The target is an HMA domain-containing protein, and the binder is a nanobody.

Target sequence: MQTELNVTGMSCGHCVKAVEGALKAVPGVEGVQVSLEGGKATVQGDADAQALIAAVKEEGYGAEVAGQ
Starting nanobody sequence: QVQLVESGGGLVQAGGSLRLSCAASGRTDSIRDIGWFRQAQGKEREFVATIFWRTGYPYYTNSVKGRFTISRDDATNTVYLQMNSLKPEDTAIYYCAARDRRSRGGFYLPDGYAYWGQGTQVTVSS

Structure prediction before any mutation:
Amino acid sequence: MQTELNVTGMSCGHCVKAVEGALKAVPGVEGVQVSLEGGKATVQGDADAQALIAAVKEEGYGAEVAGQ
Amino acid sequence: QVQLVESGGGLVQAGGSLRLSCAASGRTDSIRDIGWFRQAQGKEREFVATIFWRTGYPYYTNSVKGRFTISRDDATNTVYLQMNSLKPEDTAIYYCAARDRRSRGGFYLPDGYAYWGQGTQVTVSS
Repeated sequence: MQTELNVTGMSCGHCVKAVEGALKAVPGVEGVQVSLEGGKATVQGDADAQALIAAVKEEGYGAEVAGQ
Repeated sequence: QVQLVESGGGLVQAGGSLRLSCAASGRTDSIRDIGWFRQAQGKEREFVATIFWRTGYPYYTNSVKGRFTISRDDATNTVYLQMNSLKPEDTAIYYCAARDRRSRGGFYLPDGYAYWGQGTQVTVSS
């Protein structure tokens, strides 16, 4: 299963690592890819989308499920 | 540099309720979340619930959803775990734990938590 997030507020590679770390902390996450240029994160696994959003927001970035 | 002190454990009959408290002090501005783990006799510590420090978002393990509620009192830096509809399977030592901004592990894993309380026993009799 795969979840795409729109992530706002990322400006550098350090921000990418912070978002990756936050998403990997959520139960059910099997993989994470973060695109700085696209402002997107792709998450593999069956993690709860609201927990993913909350984890990114706790780091100080904006997040929402992409599309839908 | 964060101290966690639990209270509120005890003996209760199945179907009953308890409220655990975790008072946090020290450098709390670096905390990502404070949560609860439990350890039944002969088992590994297992995740119960956590609450994100800044946003207040709660997260629960599946076996306690609908029965347990985690909350934070902003004024006192205290995290509460309200445990309702308790079952004998909930019997364990409950530990309060905090993850700080340097942690790289998941919030459902003990390895991700830098600060721990001493534990409080919860016993649910049938």

Every structure and every outcome below is computed by a structure prediction model, and no experiment has checked any of them.

## Mutant 1: Thr55 to Tyr

Problem: Thr55 sits in the nanobody's CDR2 loop (residues are counted straight along each chain). Does changing Thr55 to Tyr make this nanobody a weaker binder of the target?

Solution: Yes, far weaker, by prediction, so the starting design remains the working design. Thr55 packs on the target's Lys57 and Glu58 and hydrogen-bonds to Glu58 through both backbone and side chain. The model finds no reliable position for Tyr55. Its much larger ring may simply be too big for this spot.

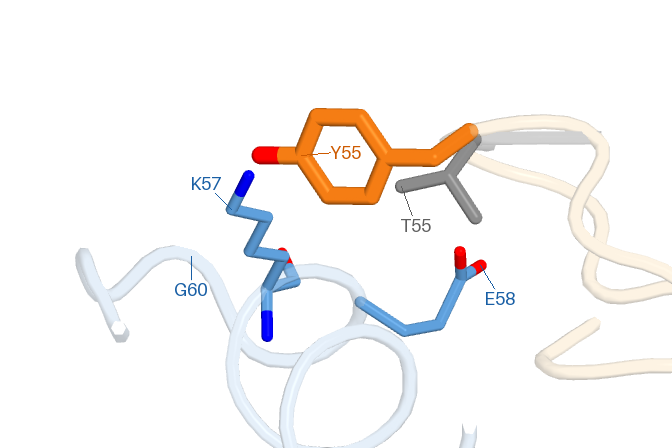
Close-up of Thr55 to Tyr, old side chain gray and new one orange, laid onto the earlier pose beside the target's Lys57, Glu58 and Gly60 in blue. Here and below, any dashes link polar atoms that lie close in one sampled model; only those that persist from model to model count as bonds in the text.

## Mutant 2: Tyr108 to Phe

Problem: Tyr108 lies in CDR3, against the target's Val26 and Pro27. Where does the Tyr108 to Phe mutant stand relative to the working design in terms of binding the target?

Solution: Behind it, the model predicts, and the change is not kept. Phe differs from Tyr only in lacking the hydroxyl. No hydrogen bond from that hydroxyl is seen beforehand, and Phe108 has no trustworthy placement, so the contacts leave the loss unexplained.

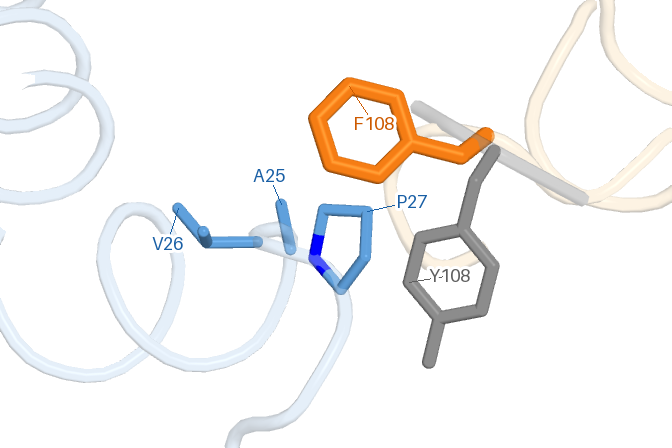
Close-up of Tyr108 to Phe, laid onto the earlier pose, with the target's Ala25, Val26 and Pro27.

## Mutant 3: Arg104 to Trp

Problem: Arg104, in CDR3, has no steady contact with the target. Does changing Arg104 to Trp affect how the nanobody binds?

Solution: It seems to: predicted binding improves, and this mutant becomes the working design. Trp104 now packs on the target's Ala18, Gly21, Ala22 and Glu59. A likely reason is that a broad, mostly nonpolar ring system covers these small residues in a way the charged Arg did not.

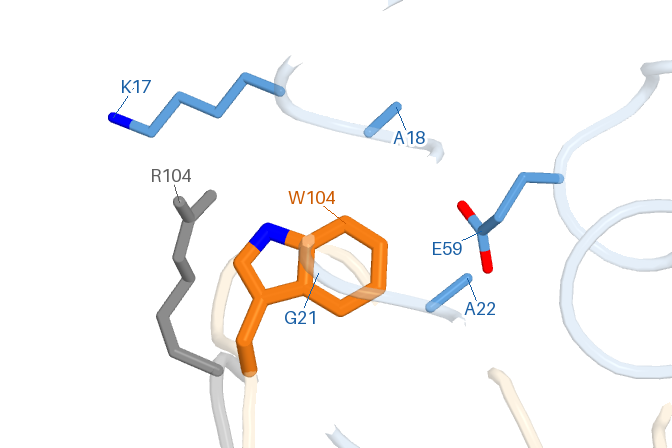
Close-up of Arg104 to Trp, with the target's Lys17, Ala18, Gly21, Ala22 and Glu59.

## Mutant 4: Tyr108 to Ser

Problem: In the working design, CDR3's Tyr108 packs on the target's Ala25, Val26 and Pro27. Does changing Tyr108 to Ser make the nanobody a weaker binder?

Solution: Yes, weaker, according to the model, and Tyr108 stays. Ser108 reaches only Pro27, losing Ala25 and Val26. Its small, polar side chain probably offers too little surface to replace the ring.

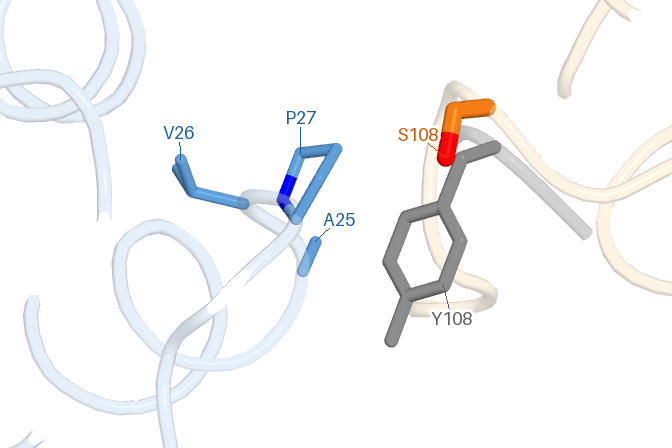
Close-up of Tyr108 to Ser, with the target's Ala25, Val26 and Pro27.

## Mutant 5: Arg32 to Glu

Problem: Arg32, in CDR1, forms a salt bridge with the target's Glu59. Where does the Arg32 to Glu mutant stand relative to the working design?

Solution: Far behind it, in the prediction, so Arg32 is retained. The position of Glu32 is too uncertain to read contacts from. Still, the change swaps a positive charge for a negative one opposite an acidic residue, so repulsion in place of attraction is the likely cause.

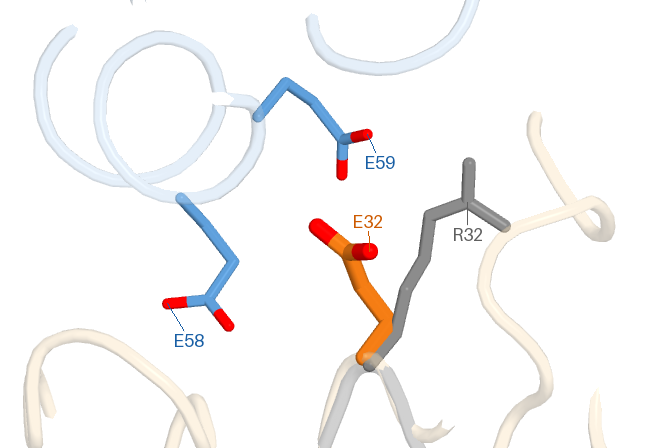
Close-up of Arg32 to Glu, laid onto the earlier pose, with the target's Glu58 and Glu59.

## Mutant 6: Tyr57 to Arg

Problem: Tyr57, in CDR2, rests on the target's Gln50, Ala51 and Ala54. Does changing Tyr57 to Arg affect how the nanobody binds?

Solution: It seems to: predicted binding weakens greatly, and the working design is unchanged. No dependable pose emerges for Arg57. A charged, flexible chain is probably a poor substitute for an aromatic ring against the two alanines.

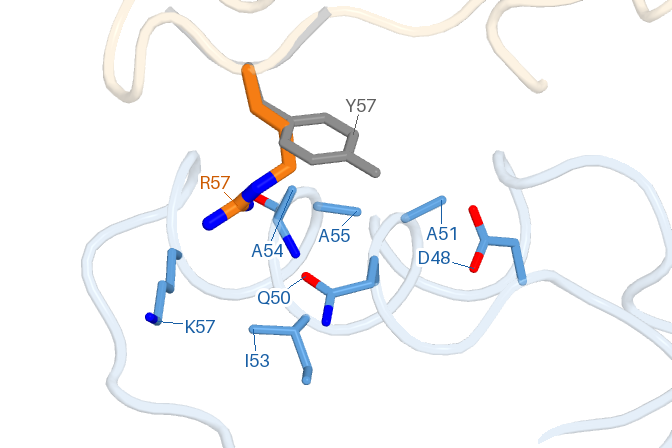
Close-up of Tyr57 to Arg, laid onto the earlier pose, with target residues including Asp48, Gln50, Ala51 and Ala54.

## Mutant 7: Thr55 to Tyr, with Trp104 present

Problem: The change from the first mutant returns, now beside Trp104. Does Thr55 to Tyr make this version of the nanobody a weaker binder?

Solution: Yes, weaker, the model expects, and Thr55 stays. This time Tyr55 is placed. It packs on the target's Ala54, Lys57 and Glu58 and keeps the backbone hydrogen bond to Glu58, but the side-chain hydrogen bond is gone. Elsewhere, the nanobody's Arg101 gains packing on Glu58 while Tyr108 loses Val26. Extra contact at position 55 evidently does not guarantee a better prediction; the ring's bulk may again be the trouble.

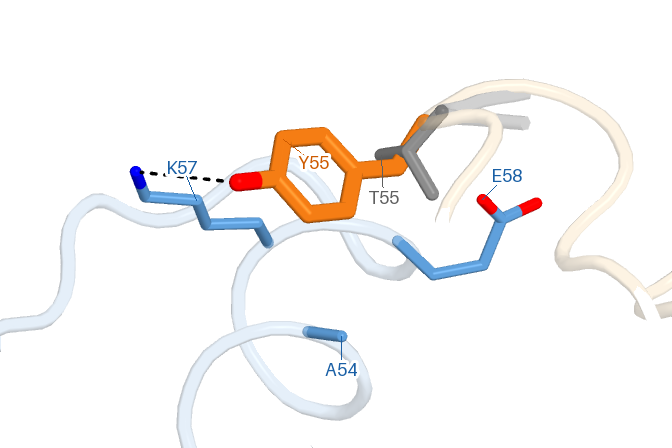
Close-up of Thr55 to Tyr in the Trp104 design, with the target's Ala54, Lys57 and Glu58.

## Mutant 8: Tyr57 to Lys

Problem: Tyr57 is still packed on the target's Gln50, Ala51 and Ala54. Where does the Tyr57 to Lys mutant stand relative to the working design?

Solution: Far behind it, as modelled, and Tyr57 is kept. Lys57 cannot be placed with confidence. As with Arg, the ring gives way to a flexible, positively charged chain, which likely suits this largely nonpolar patch badly.

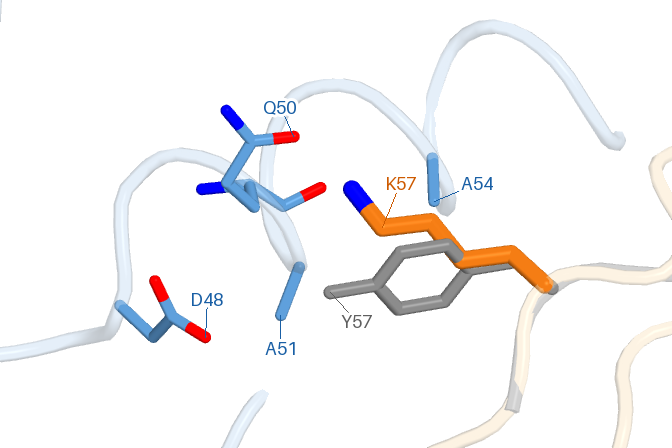
Close-up of Tyr57 to Lys, laid onto the earlier pose, with the target's Asp48, Gln50, Ala51 and Ala54.

## Mutant 9: Tyr59 to Leu

Problem: Tyr59, also in CDR2, packs on the target's Pro27 and Ala51. Does changing Tyr59 to Leu affect how the nanobody binds?

Solution: It seems to: binding is predicted to weaken greatly, and the change is dropped. Leu59 keeps Ala51 but loses Pro27, and Tyr108 loses Val26 as well. Leu is nonpolar but smaller and not aromatic, so it probably cannot cover both residues.

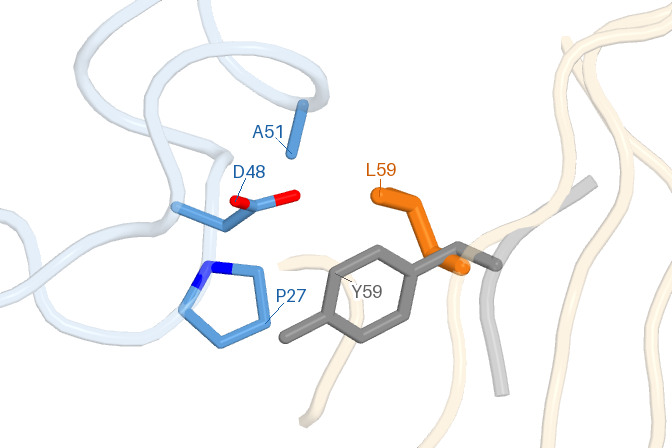
Close-up of Tyr59 to Leu, with the target's Pro27, Asp48 and Ala51.

## Mutant 10: Arg32 to Lys, Trp104 to Gly, Phe107 to Leu

Problem: Three changes arrive together: Arg32 to Lys in CDR1, and Trp104 to Gly and Phe107 to Leu in CDR3. Do they make the nanobody a weaker binder?

Solution: Yes, far weaker, by prediction, and none is carried forward. Beforehand, Arg32 pairs with the target's Glu59, Trp104 covers Ala18, Gly21, Ala22 and Glu59, and Phe107 packs on Ala25, Val26 and Pro27 with a backbone-to-backbone hydrogen bond to Ala25. None of the replacements is reliably placed. Gly has no side chain to cover anything, but the blame cannot be divided among the three here.

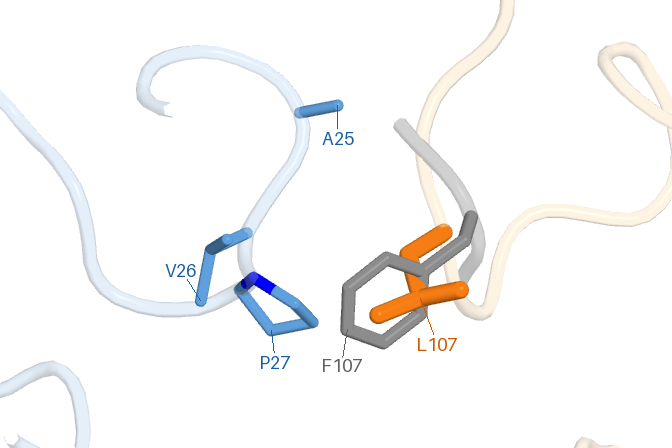
Close-up of Phe107 to Leu from this mutant, with the target's Ala25, Val26 and Pro27.

## Mutant 11: Arg99 to Asn

Problem: Arg99, in CDR3, makes only a marginal contact with the target's Ala25. Where does the Arg99 to Asn mutant stand relative to the working design?

Solution: Far behind it, the model predicts, so Arg99 remains. Asn99 has no steady contact, but so slight a loss hardly explains the drop. Changes appear elsewhere: Tyr57 and Tyr59 gain hydrogen bonds to Gln50 and Asp48 respectively, and Tyr59 also packs on Asp48, while Phe52 loses Ala55, Thr55 loses its packing on Glu58 and Tyr57 loses its packing on Gln50. Arg99 may matter indirectly, but the contacts do not show how.

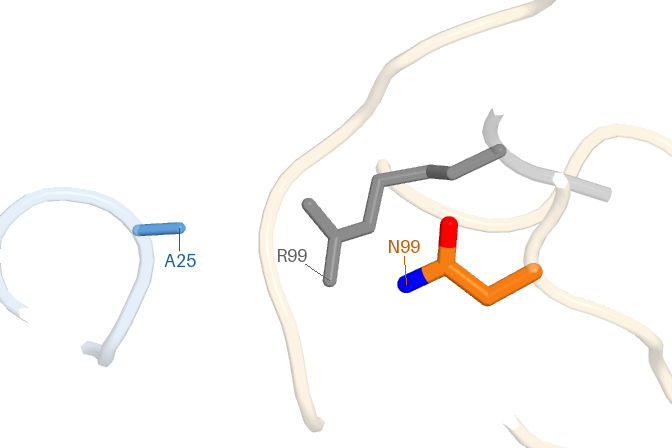
Close-up of Arg99 to Asn, with the target's Ala25.

## Mutant 12: Tyr59 to Asp

Problem: Tyr59 packs on the target's Pro27 and Ala51. Does changing Tyr59 to Asp affect how the nanobody binds?

Solution: It seems to: predicted binding falls sharply, and Tyr59 stays. Asp59 has no settled position. A small, negatively charged side chain is an unlikely partner for a proline and an alanine.

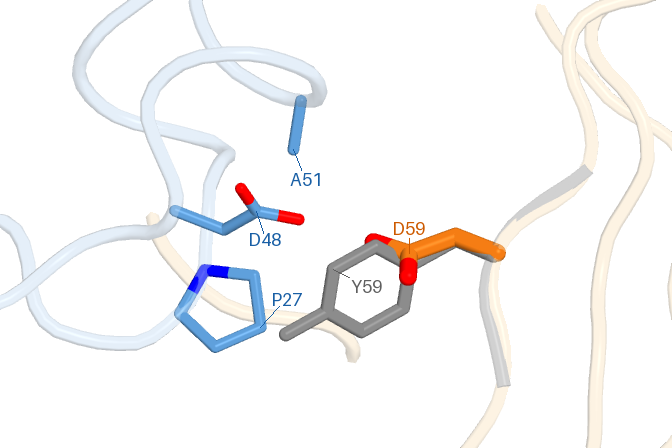
Close-up of Tyr59 to Asp, laid onto the earlier pose, with the target's Pro27, Asp48 and Ala51.

## Mutant 13: Arg54 to Trp, Gly105 to Pro, Tyr108 to His

Problem: This mutant combines Arg54 to Trp in CDR2 with Gly105 to Pro and Tyr108 to His in CDR3. Do these changes make the nanobody a weaker binder?

Solution: Yes, far weaker, in the model's estimate, and all three are discarded. Trp54 keeps Arg54's backbone hydrogen bond to the target's Glu58 and its packing there. Pro105 loses Gly105's faint touch on Ala25, and His108 holds Pro27 but not Ala25 or Val26. Trp104 also loses Ala18 and Glu59, though Arg32 gains packing on Glu59. The CDR3 losses fit the result, but no single change can be held responsible.

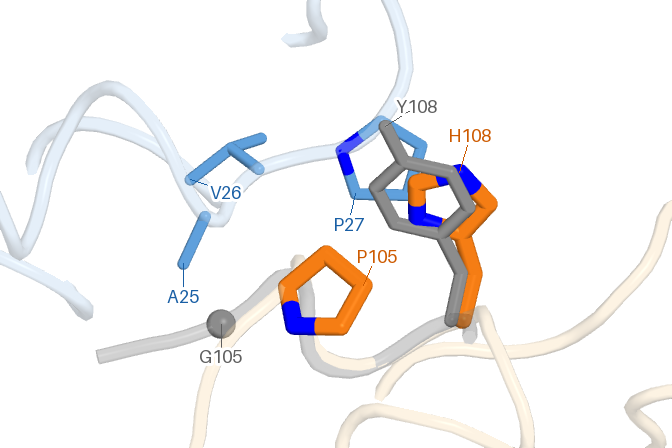
Close-up of Tyr108 to His and Gly105 to Pro, with the target's Ala25, Val26 and Pro27.

## Mutant 14: Thr55 to Val

Problem: Thr55 still packs on the target's Lys57 and Glu58, with backbone and side-chain hydrogen bonds to Glu58. Where does the Thr55 to Val mutant stand relative to the working design?

Solution: Ahead of it, by prediction, and it becomes the working design. Val55 keeps the packing on Lys57 and the backbone hydrogen bond, but loses the side-chain one and the packing on Glu58. The neighboring Trp53 loses its own backbone hydrogen bond to Glu58. The contact list alone would not foretell a gain. Perhaps a nonpolar side chain of nearly the same size is easier to bury than one with a hydroxyl.

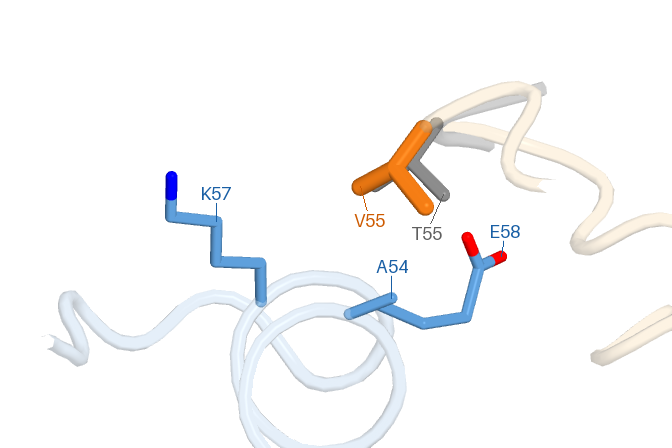
Close-up of Thr55 to Val, with the target's Ala54, Lys57 and Glu58.

## Mutant 15: Asp33 to Leu, Tyr57 to Phe, Trp104 to Arg

Problem: Three changes come at once: Asp33 to Leu in CDR1, Tyr57 to Phe in CDR2, and Trp104 back to Arg in CDR3. Do they affect how the nanobody binds?

Solution: They seem to: predicted binding improves, and the trio becomes the working design. Phe57 keeps its packing on the target's Gln50, Ala51 and Ala54 but gives up Tyr57's hydrogen bond to Asp48. Arg104 loses all of Trp104's contacts, and position 33 has no steady contact before or after. Arg32 gains packing on Glu58 and Val55 on Ala54, while Tyr108 loses Val26. Which change helps is unknown; the contacts show only that Phe57 preserves the ring's packing.

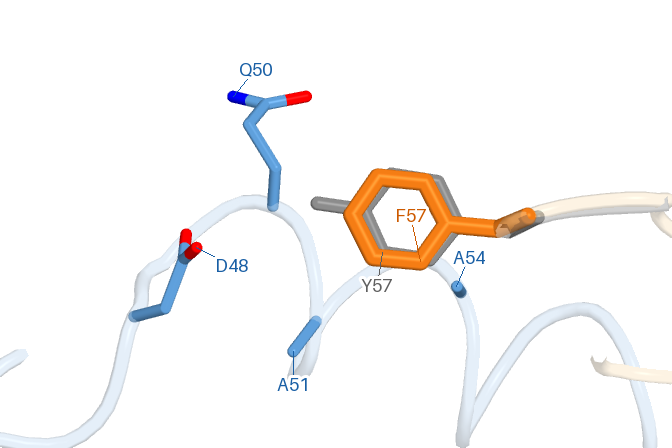
Close-up of Tyr57 to Phe, with the target's Asp48, Gln50, Ala51 and Ala54.

## Mutant 16: Arg99 to Glu, Gly105 to Ala, Gly106 to Val

Problem: All three changes fall in CDR3, where each original residue only grazes the target's Ala25. Do Arg99 to Glu, Gly105 to Ala and Gly106 to Val make the nanobody a weaker binder?

Solution: Yes, far weaker, the model predicts, and the working design stands. Glu99 loses its touch on Ala25, while Ala105 and Val106 keep theirs. The larger shift is elsewhere. Arg101 gains a salt bridge with Glu58 and a side-chain hydrogen bond to its backbone, and Arg104 packs on Gly21, but Arg32 loses its salt bridge with Glu59 and its packing on Glu58 and Glu59. That loss may contribute, though the three changes cannot be separated.

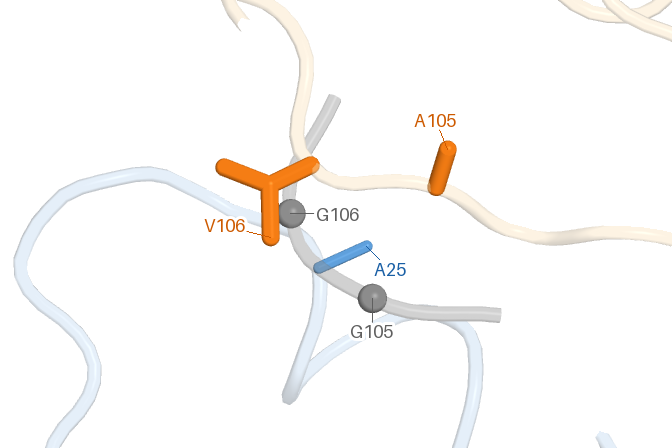
Close-up of Gly106 to Val and Gly105 to Ala, with the target's Ala25.

## Mutant 17: Phe107 to Leu

Problem: Phe107 packs on the target's Ala25, Val26 and Pro27, and its backbone hydrogen-bonds to that of Ala25. Where does the mutant with Phe107 to Leu alone stand relative to the working design?

Solution: Far behind it, by prediction, so Phe107 is kept. Leu107 retains the backbone hydrogen bond and the packing on Ala25 and Pro27, but loses Val26. The smaller, non-aromatic side chain probably covers this nonpolar patch less fully.

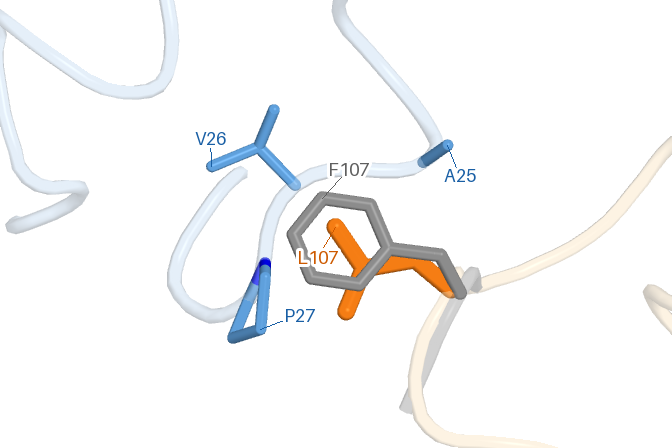
Close-up of Phe107 to Leu, with the target's Ala25, Val26 and Pro27.

## Mutant 18: Tyr108 to Asp

Problem: In the working design, Tyr108 now packs on the target's Pro27 alone. Does changing Tyr108 to Asp affect how the nanobody binds?

Solution: It doesn't appear to: predicted binding is about the same, and the working design keeps Tyr108. Asp108 also packs on Pro27. With Tyr108 already holding so little here, there is probably less to lose.

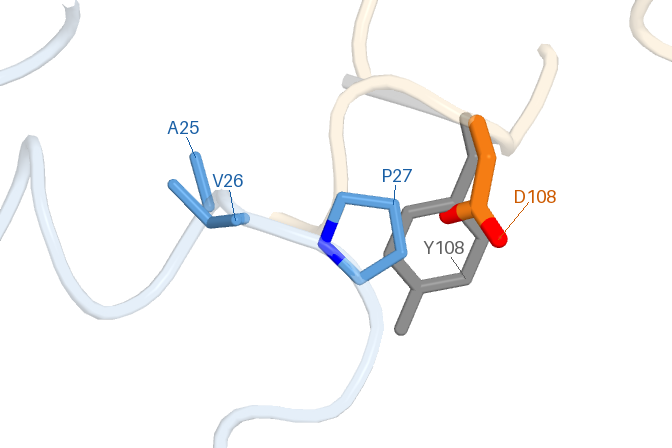
Close-up of Tyr108 to Asp, with the target's Ala25, Val26 and Pro27.

## The design that results

Problem: Which design is the overall best, and how does it compare with the start?

Solution: It is the fifteenth mutant, predicted to bind far better than the starting nanobody. It differs from the start by Asp33 to Leu, Thr55 to Val and Tyr57 to Phe; position 104 is Arg again.

Final nanobody sequence: QVQLVESGGGLVQAGGSLRLSCAASGRTDSIRLIGWFRQAQGKEREFVATIFWRVGFPYYTNSVKGRFTISRDDATNTVYLQMNSLKPEDTAIYYCAARDRRSRGGFYLPDGYAYWGQGTQVTVSS

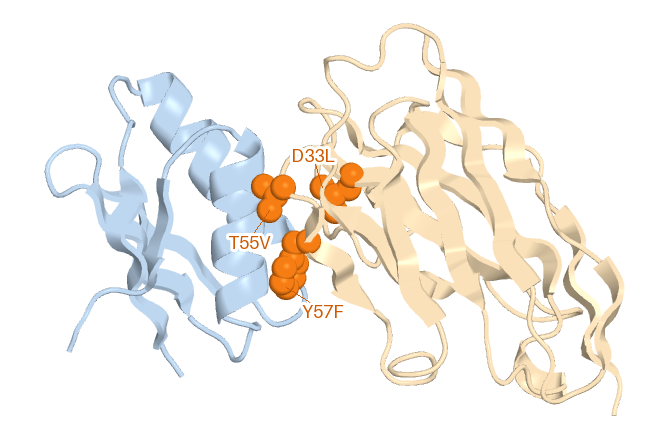
The whole final complex, target pale blue and nanobody pale orange, with the side chains that differ from the start as orange spheres.

## What this target wants from a binder

Problem: What do the predictions favor at each position?

Solution: They favor aromatic side chains over the target's small nonpolar residues. Phe107 covers Ala25, Val26 and Pro27, and Tyr59 covers Pro27 and Ala51; Leu at either position is predicted to be far worse, as is Asp at 59. Position 57 favors an uncharged ring on Gln50, Ala51 and Ala54. Arg and Lys both fare far worse there, while Phe appears only within a successful trio.

Position 55 favors a small side chain beside Lys57 and Glu58, with Val ahead of Thr and Tyr behind it. Position 32 favors Arg, facing the acidic Glu59. Glu there is far worse, and Lys is tested only in a group that fails.

Some positions stay open. Trp104 helps when introduced alone, yet Arg returns within a better trio. Tyr108 outranks Phe and Ser in earlier designs but only matches Asp in the final one. Arg99 barely touches the target, yet Asn there is far worse, for no visible reason. Phe52, which packs on Ala54, Ala55 and Glu58, is never changed.

The predictions advise against negative charge at 32 or 59, positive charge at 57, bulk at 55 and a smaller side chain at 107. They also caution against counting contacts alone, since Val55 makes fewer than Thr55 and still comes out ahead.